# Fitting a nanobody to a short-chain dehydrogenase

The target was an NAD(P)-dependent dehydrogenase of the short-chain alcohol dehydrogenase family, from Pseudomonadota; the sequence used may represent only one domain. The site considered here comprised the end of a helix and the nearby loops and strands.

Target sequence: MTQRTFLVTGATKGIGLALTERLIGDGHRVVGLAREASDFPGELVRVDLADRDATNAVLQDLVRRHSFDGVVNNVALVRP

Starting nanobody (VHH): EVQLLESGGGLVQPGGSLRLSCAASGRTSSLSLMGWFRQAPGKGREFVATIFLRSGNAYYGDSVKGRFTISRDNSKNTAYLQMNSLRAEDTAVYYCAAAEPGVALREPNEDELYWGQGTQVTVSS

All structures and binding outcomes here were predictions, with no experimental measurements behind them. Residues are numbered sequentially along each chain, not by an antibody convention. Each design made a substitution in the baseline, meaning the best binder up to that point.

## The CDR2 and CDR3 loops

The starting nanobody had no reliable placement on the target, so its residues had no assignable contacts. F52W enlarged an aromatic side chain in its CDR2. Predicted affinity fell, and the placement stayed uncertain.

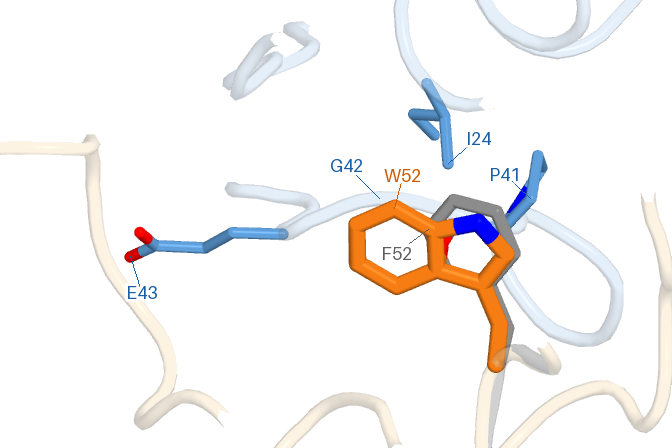
F52W near target I24, P41, G42 and E43, with the old binder laid onto the new pose, the old side chain gray, the new one orange and target residues blue. These views use one predicted model apiece and draw its polar contacts as dashes; the text goes by what most predictions agree on, which may be fewer bonds.

A104W replaced a methyl group in CDR3 with a bulky indole-bearing side chain. The design underperformed in silico and found no definite binding mode.

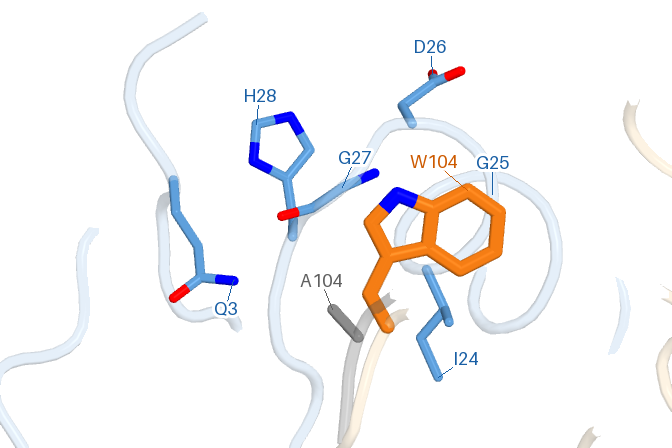
A104W with target Q3 and I24 through H28.

F52Y kept the CDR2 ring and added a hydroxyl. This was a poorer predicted binder, with no dependable contacts to explain why.

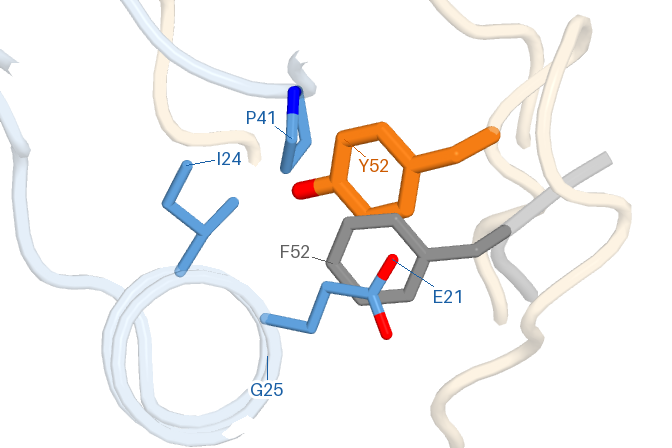
F52Y with target E21, I24, G25 and P41.

G102A gave a CDR3 glycine a methyl group, narrowing the backbone conformations open to it. Predicted affinity dropped, and the complex remained unresolved.

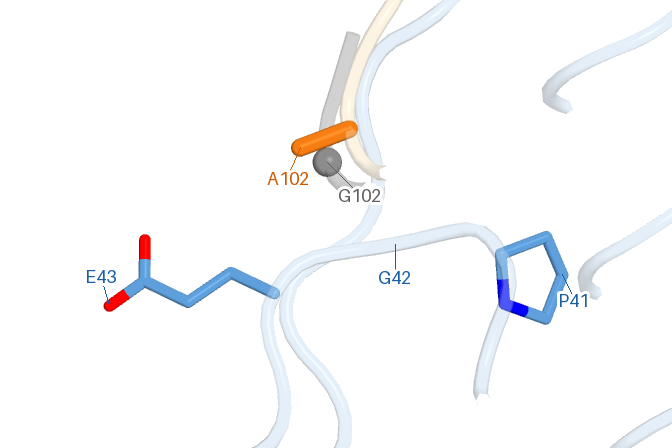
G102A beside target P41, G42 and E43.

R106F exchanged a flexible, positive CDR3 side chain for a hydrophobic ring. It underperformed the baseline in silico, again without a settled orientation.

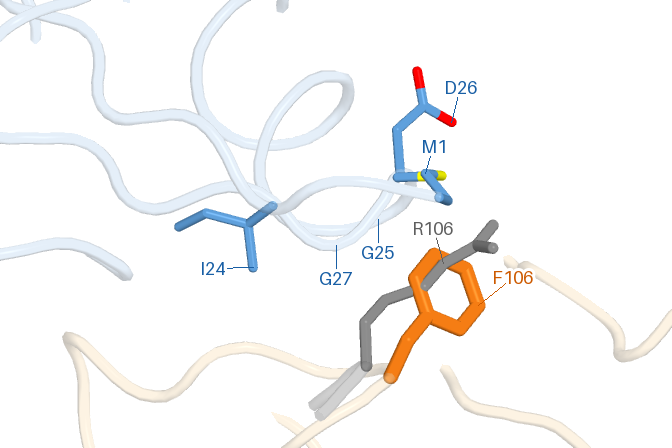
R106F with target M1 and I24 through G27.

A104I put a branched hydrocarbon in place of the CDR3 alanine. Like tryptophan, it made a poorer predicted binder whose position was unclear.

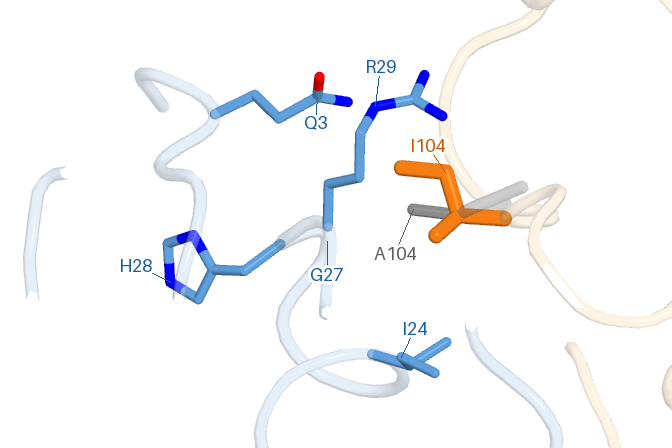
A104I with target Q3, I24, G27, H28 and R29.

E112Y traded a negative charge in CDR3 for a neutral aromatic group. Predicted affinity fell, and no trustworthy interface emerged.

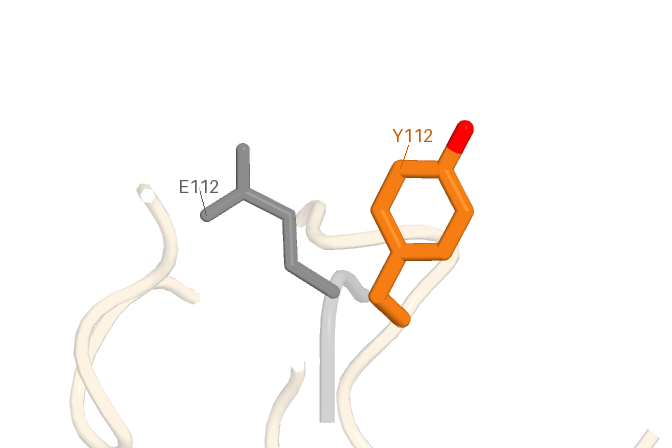
E112Y with the old binder laid onto the new pose and no target residue near enough to draw.

G102Y placed a large ring where the binder's glycine had no side chain. The design underperformed in silico and could not be placed with confidence.

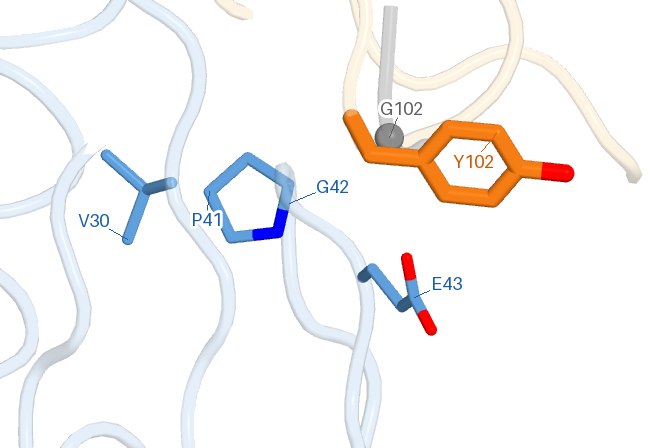
G102Y with target V30, P41, G42 and E43.

A104Y replaced the CDR3 alanine with a polar-tipped ring. It was a poorer predicted binder with an uncertain pose, so the starting sequence remained the baseline.

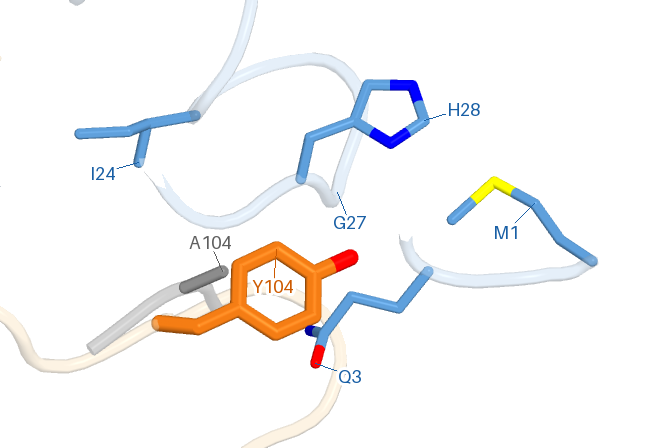
A104Y with target M1, Q3, I24, G27 and H28.

## The CDR1 and CDR2 side

S32R replaced a small CDR1 serine, which had no assignable contacts, with a long, positive side chain. Predicted affinity rose, and the design became the baseline. The nanobody now had a defined pose, in which its R32 lay against target D39, F40 and P41 and formed a salt bridge with D39. Arginine can pack with its hydrocarbon stem while pairing its tip with a carboxylate, a combination that probably anchored the binder on this loop.

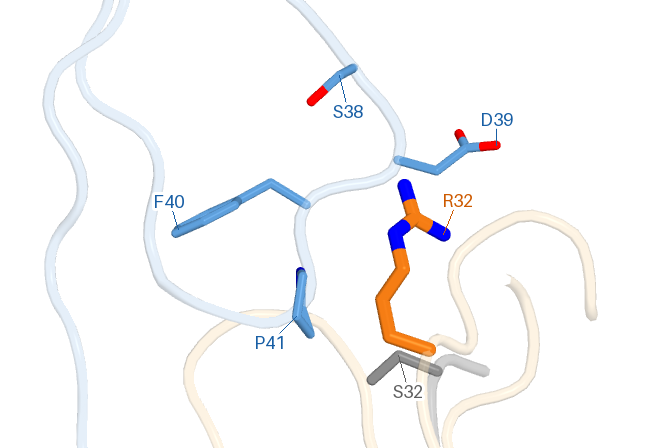
S32R with target S38, D39, F40 and P41.

Y59F removed the hydroxyl from a CDR2 tyrosine that rested against E21, R22 and G25 of the target helix. The design outperformed the baseline in silico, and the substitution was carried forward. The binder's F59 touched the same residues, so the contacts did not explain the gain. One possibility was that the hydroxyl had been partly shielded from water without a compensating hydrogen bond.

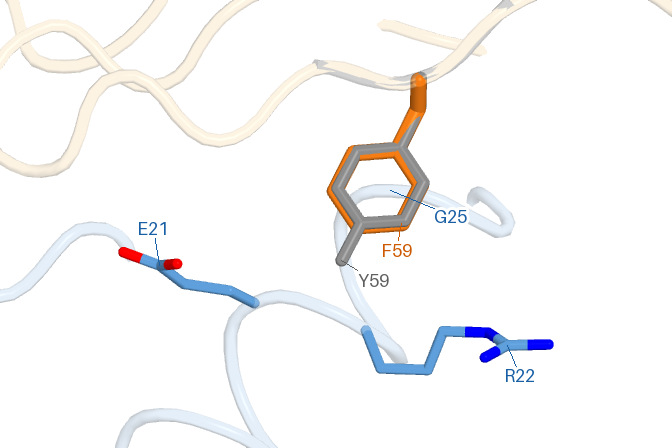
Y59F with target E21, R22 and G25.

## CDR3 beside target Q3, G27 and R29

N109K put a longer, positive side chain in place of a CDR3 asparagine that only grazed target R29. This was a far better predicted binder and became the baseline. The binder's K109 packed against R29, although that brought like charges together. The added reach may have supplied enough packing to outweigh the repulsion, but the contacts did not fully account for so large a gain.

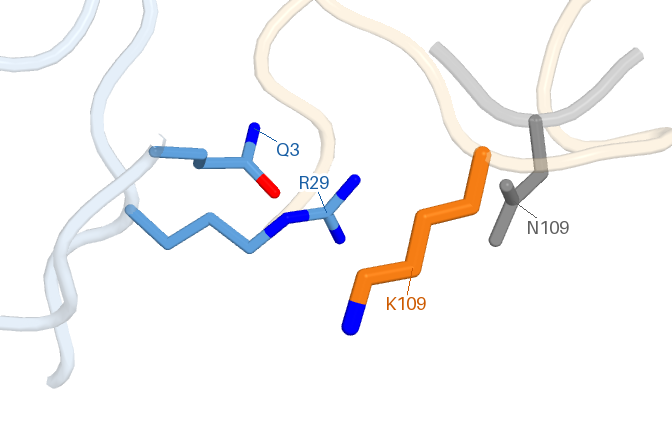
N109K with target Q3 and R29.

E107S shortened a binder glutamate that lay against target G27 and hydrogen-bonded through its backbone to target Q3. Predicted affinity fell. The serine kept no stable contact, and the losses spread along CDR3: R106 lost its hydrogen bond to the backbone of target G25, and K109 no longer met target R29. The glutamate therefore seemed to help hold this whole stretch in position.

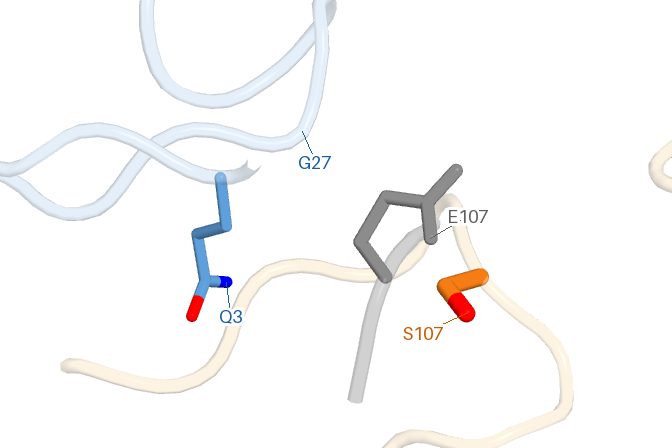
E107S with target Q3 and G27.

K109Q replaced the binder lysine beside target R29 with a neutral side chain of nearly the same reach. Predicted affinity was essentially unchanged, and the baseline kept lysine. The glutamine still packed against R29 and added a hydrogen bond to target Q3, while binder R54 gained packing against target D39. Since glutamine matched lysine, length probably mattered more than charge in the earlier gain over asparagine.

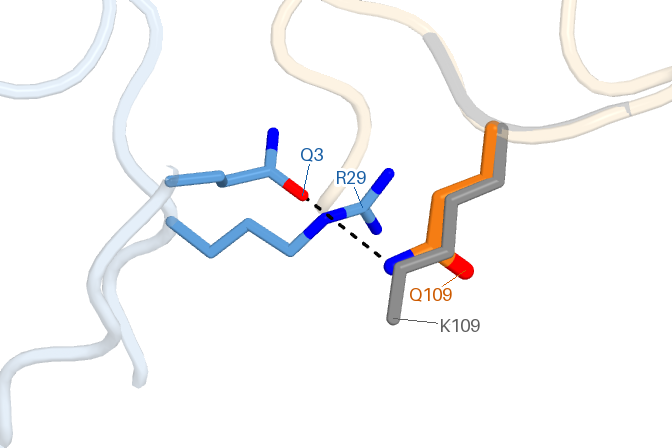
K109Q with target Q3 and R29.

A104T added a hydroxyl and a methyl to the binder alanine that sat against target G27. The design underperformed by a wide margin in silico. Yet the threonine retained that contact, packed against target I24 and hydrogen-bonded to its backbone, so the contacts alone did not explain the loss. A branched side chain may have strained the loop or crowded a close fit, consistent with the earlier results for tryptophan, isoleucine and tyrosine.

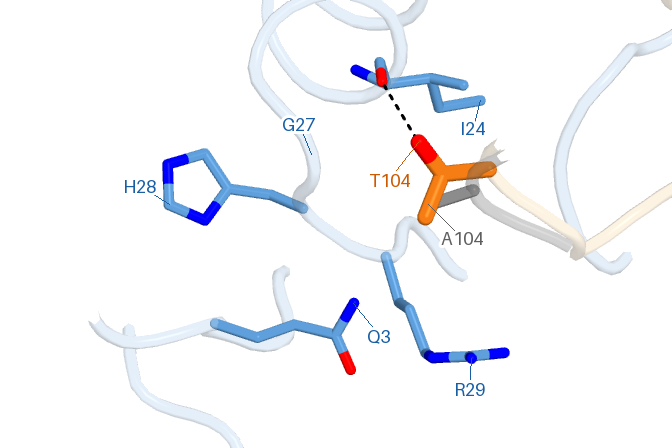
A104T with target Q3, I24, G27, H28 and R29.

## The target's D39–P41 loop and R29 strand

G102W added a large side chain to the binder glycine whose backbone hydrogen-bonded to that of target P41. Predicted affinity fell sharply, and the nanobody lost its defined pose. Alanine and tyrosine had also fared worse here in the starting sequence, suggesting that the backbones needed glycine's small size or flexibility to meet.

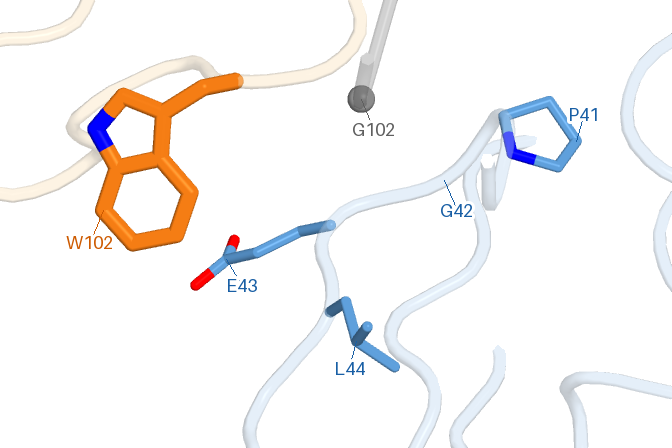
G102W laid onto the earlier design's pose, with target P41 through L44.

R32L put a hydrophobic side chain in place of the binder arginine that lay along target D39, F40 and P41 and paired with D39's charge. The result was a much poorer predicted binder, with no reliable placement. Like the original serine, leucine lacked both the reach and the charge that appeared to secure this loop.

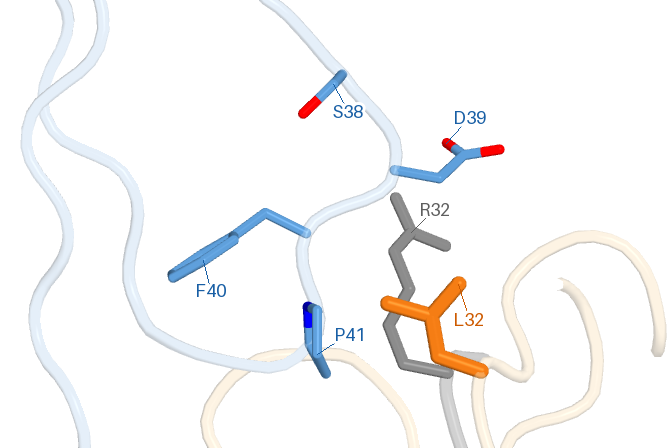
R32L with target S38, D39, F40 and P41.

E112Y, now made in the current baseline, replaced a binder glutamate that formed a salt bridge with target R29. Predicted affinity dropped steeply, and the pose became uncertain. Losing the charge pair was the likely cause; the glutamate may also have eased the repulsion between binder K109 and target R29.

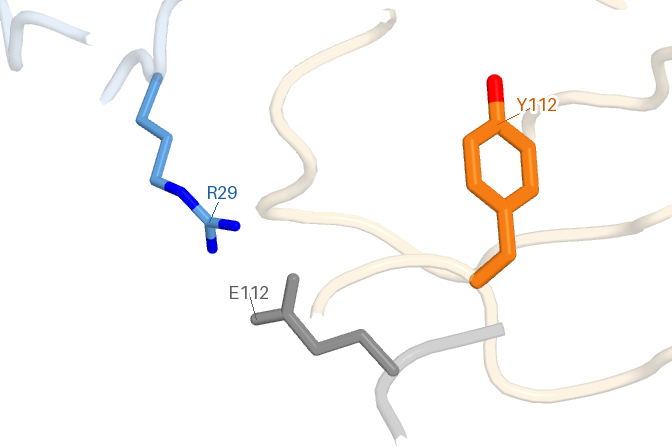
E112Y laid onto the earlier design's pose, with target R29.

R32Y exchanged the CDR1 arginine, packed along the target loop and salt-bridged to its D39, for an aromatic residue. The design greatly underperformed in silico. The tyrosine still touched target D39, F40 and P41, but the salt bridge was gone. Elsewhere, binder P101 gained contact with target P41, and binder A104 shifted from target G27 to R29. Binder F52 lost touch with target G25, and binder E107 lost its backbone hydrogen bond to target Q3. Packing without the charge pair apparently could not keep the nanobody seated in the same way.

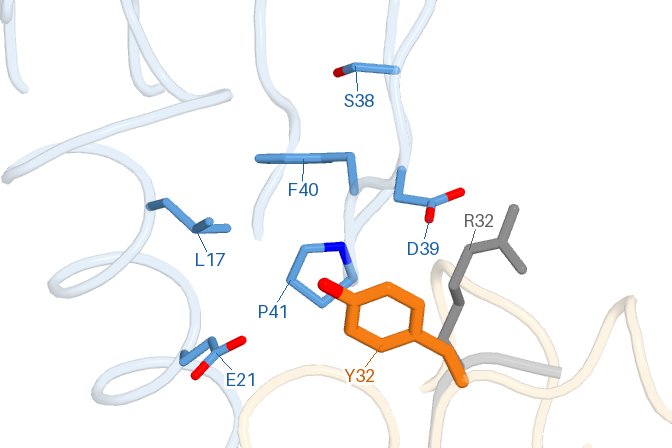
R32Y with target L17, E21 and S38 through P41.

## The whole interface

The best design was S32R/Y59F/N109K, a far better predicted binder than the starting nanobody, with a confidently modelled interface.

Final sequence: EVQLLESGGGLVQPGGSLRLSCAASGRTSSLRLMGWFRQAPGKGREFVATIFLRSGNAFYGDSVKGRFTISRDNSKNTAYLQMNSLRAEDTAVYYCAAAEPGVALREPKEDELYWGQGTQVTVSS

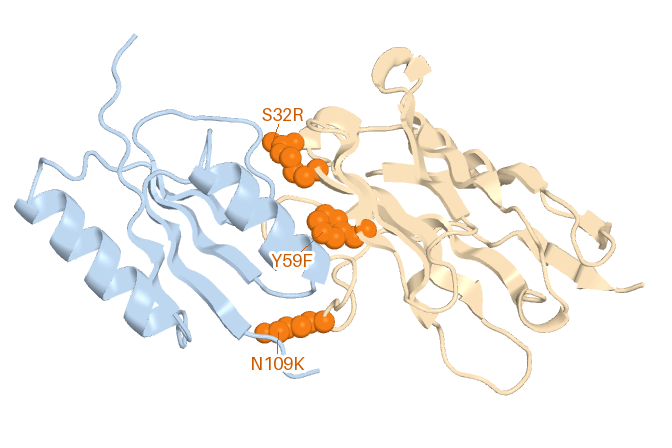
The final complex, with the target pale blue, the binder pale orange and the side chains changed by S32R/Y59F/N109K as orange spheres.

At the target's D39–P41 loop, the predictions favored a long, positive side chain at binder position 32, with binder R54 also forming a salt bridge to D39, and glycine at position 102 for the backbone contact. Against the target helix they favored phenylalanine at binder positions 52 and 59. F52 spanned target E21, I24, G25 and P41, while binder S55 hydrogen-bonded to E21. R54 and S55 were never varied, so their importance was untested.

Along the rest of CDR3, the predictions favored a small alanine at 104, arginine at 106 against target G25 through G27, and glutamate at 107. Target R29 was best served by a negative partner at binder position 112 and a long polar side chain, lysine or glutamine, at 109. The changes to avoid were added bulk at binder positions 52, 102 or 104 and replacement of the charged residues at 32, 106, 107 or 112, all of which lowered predicted affinity.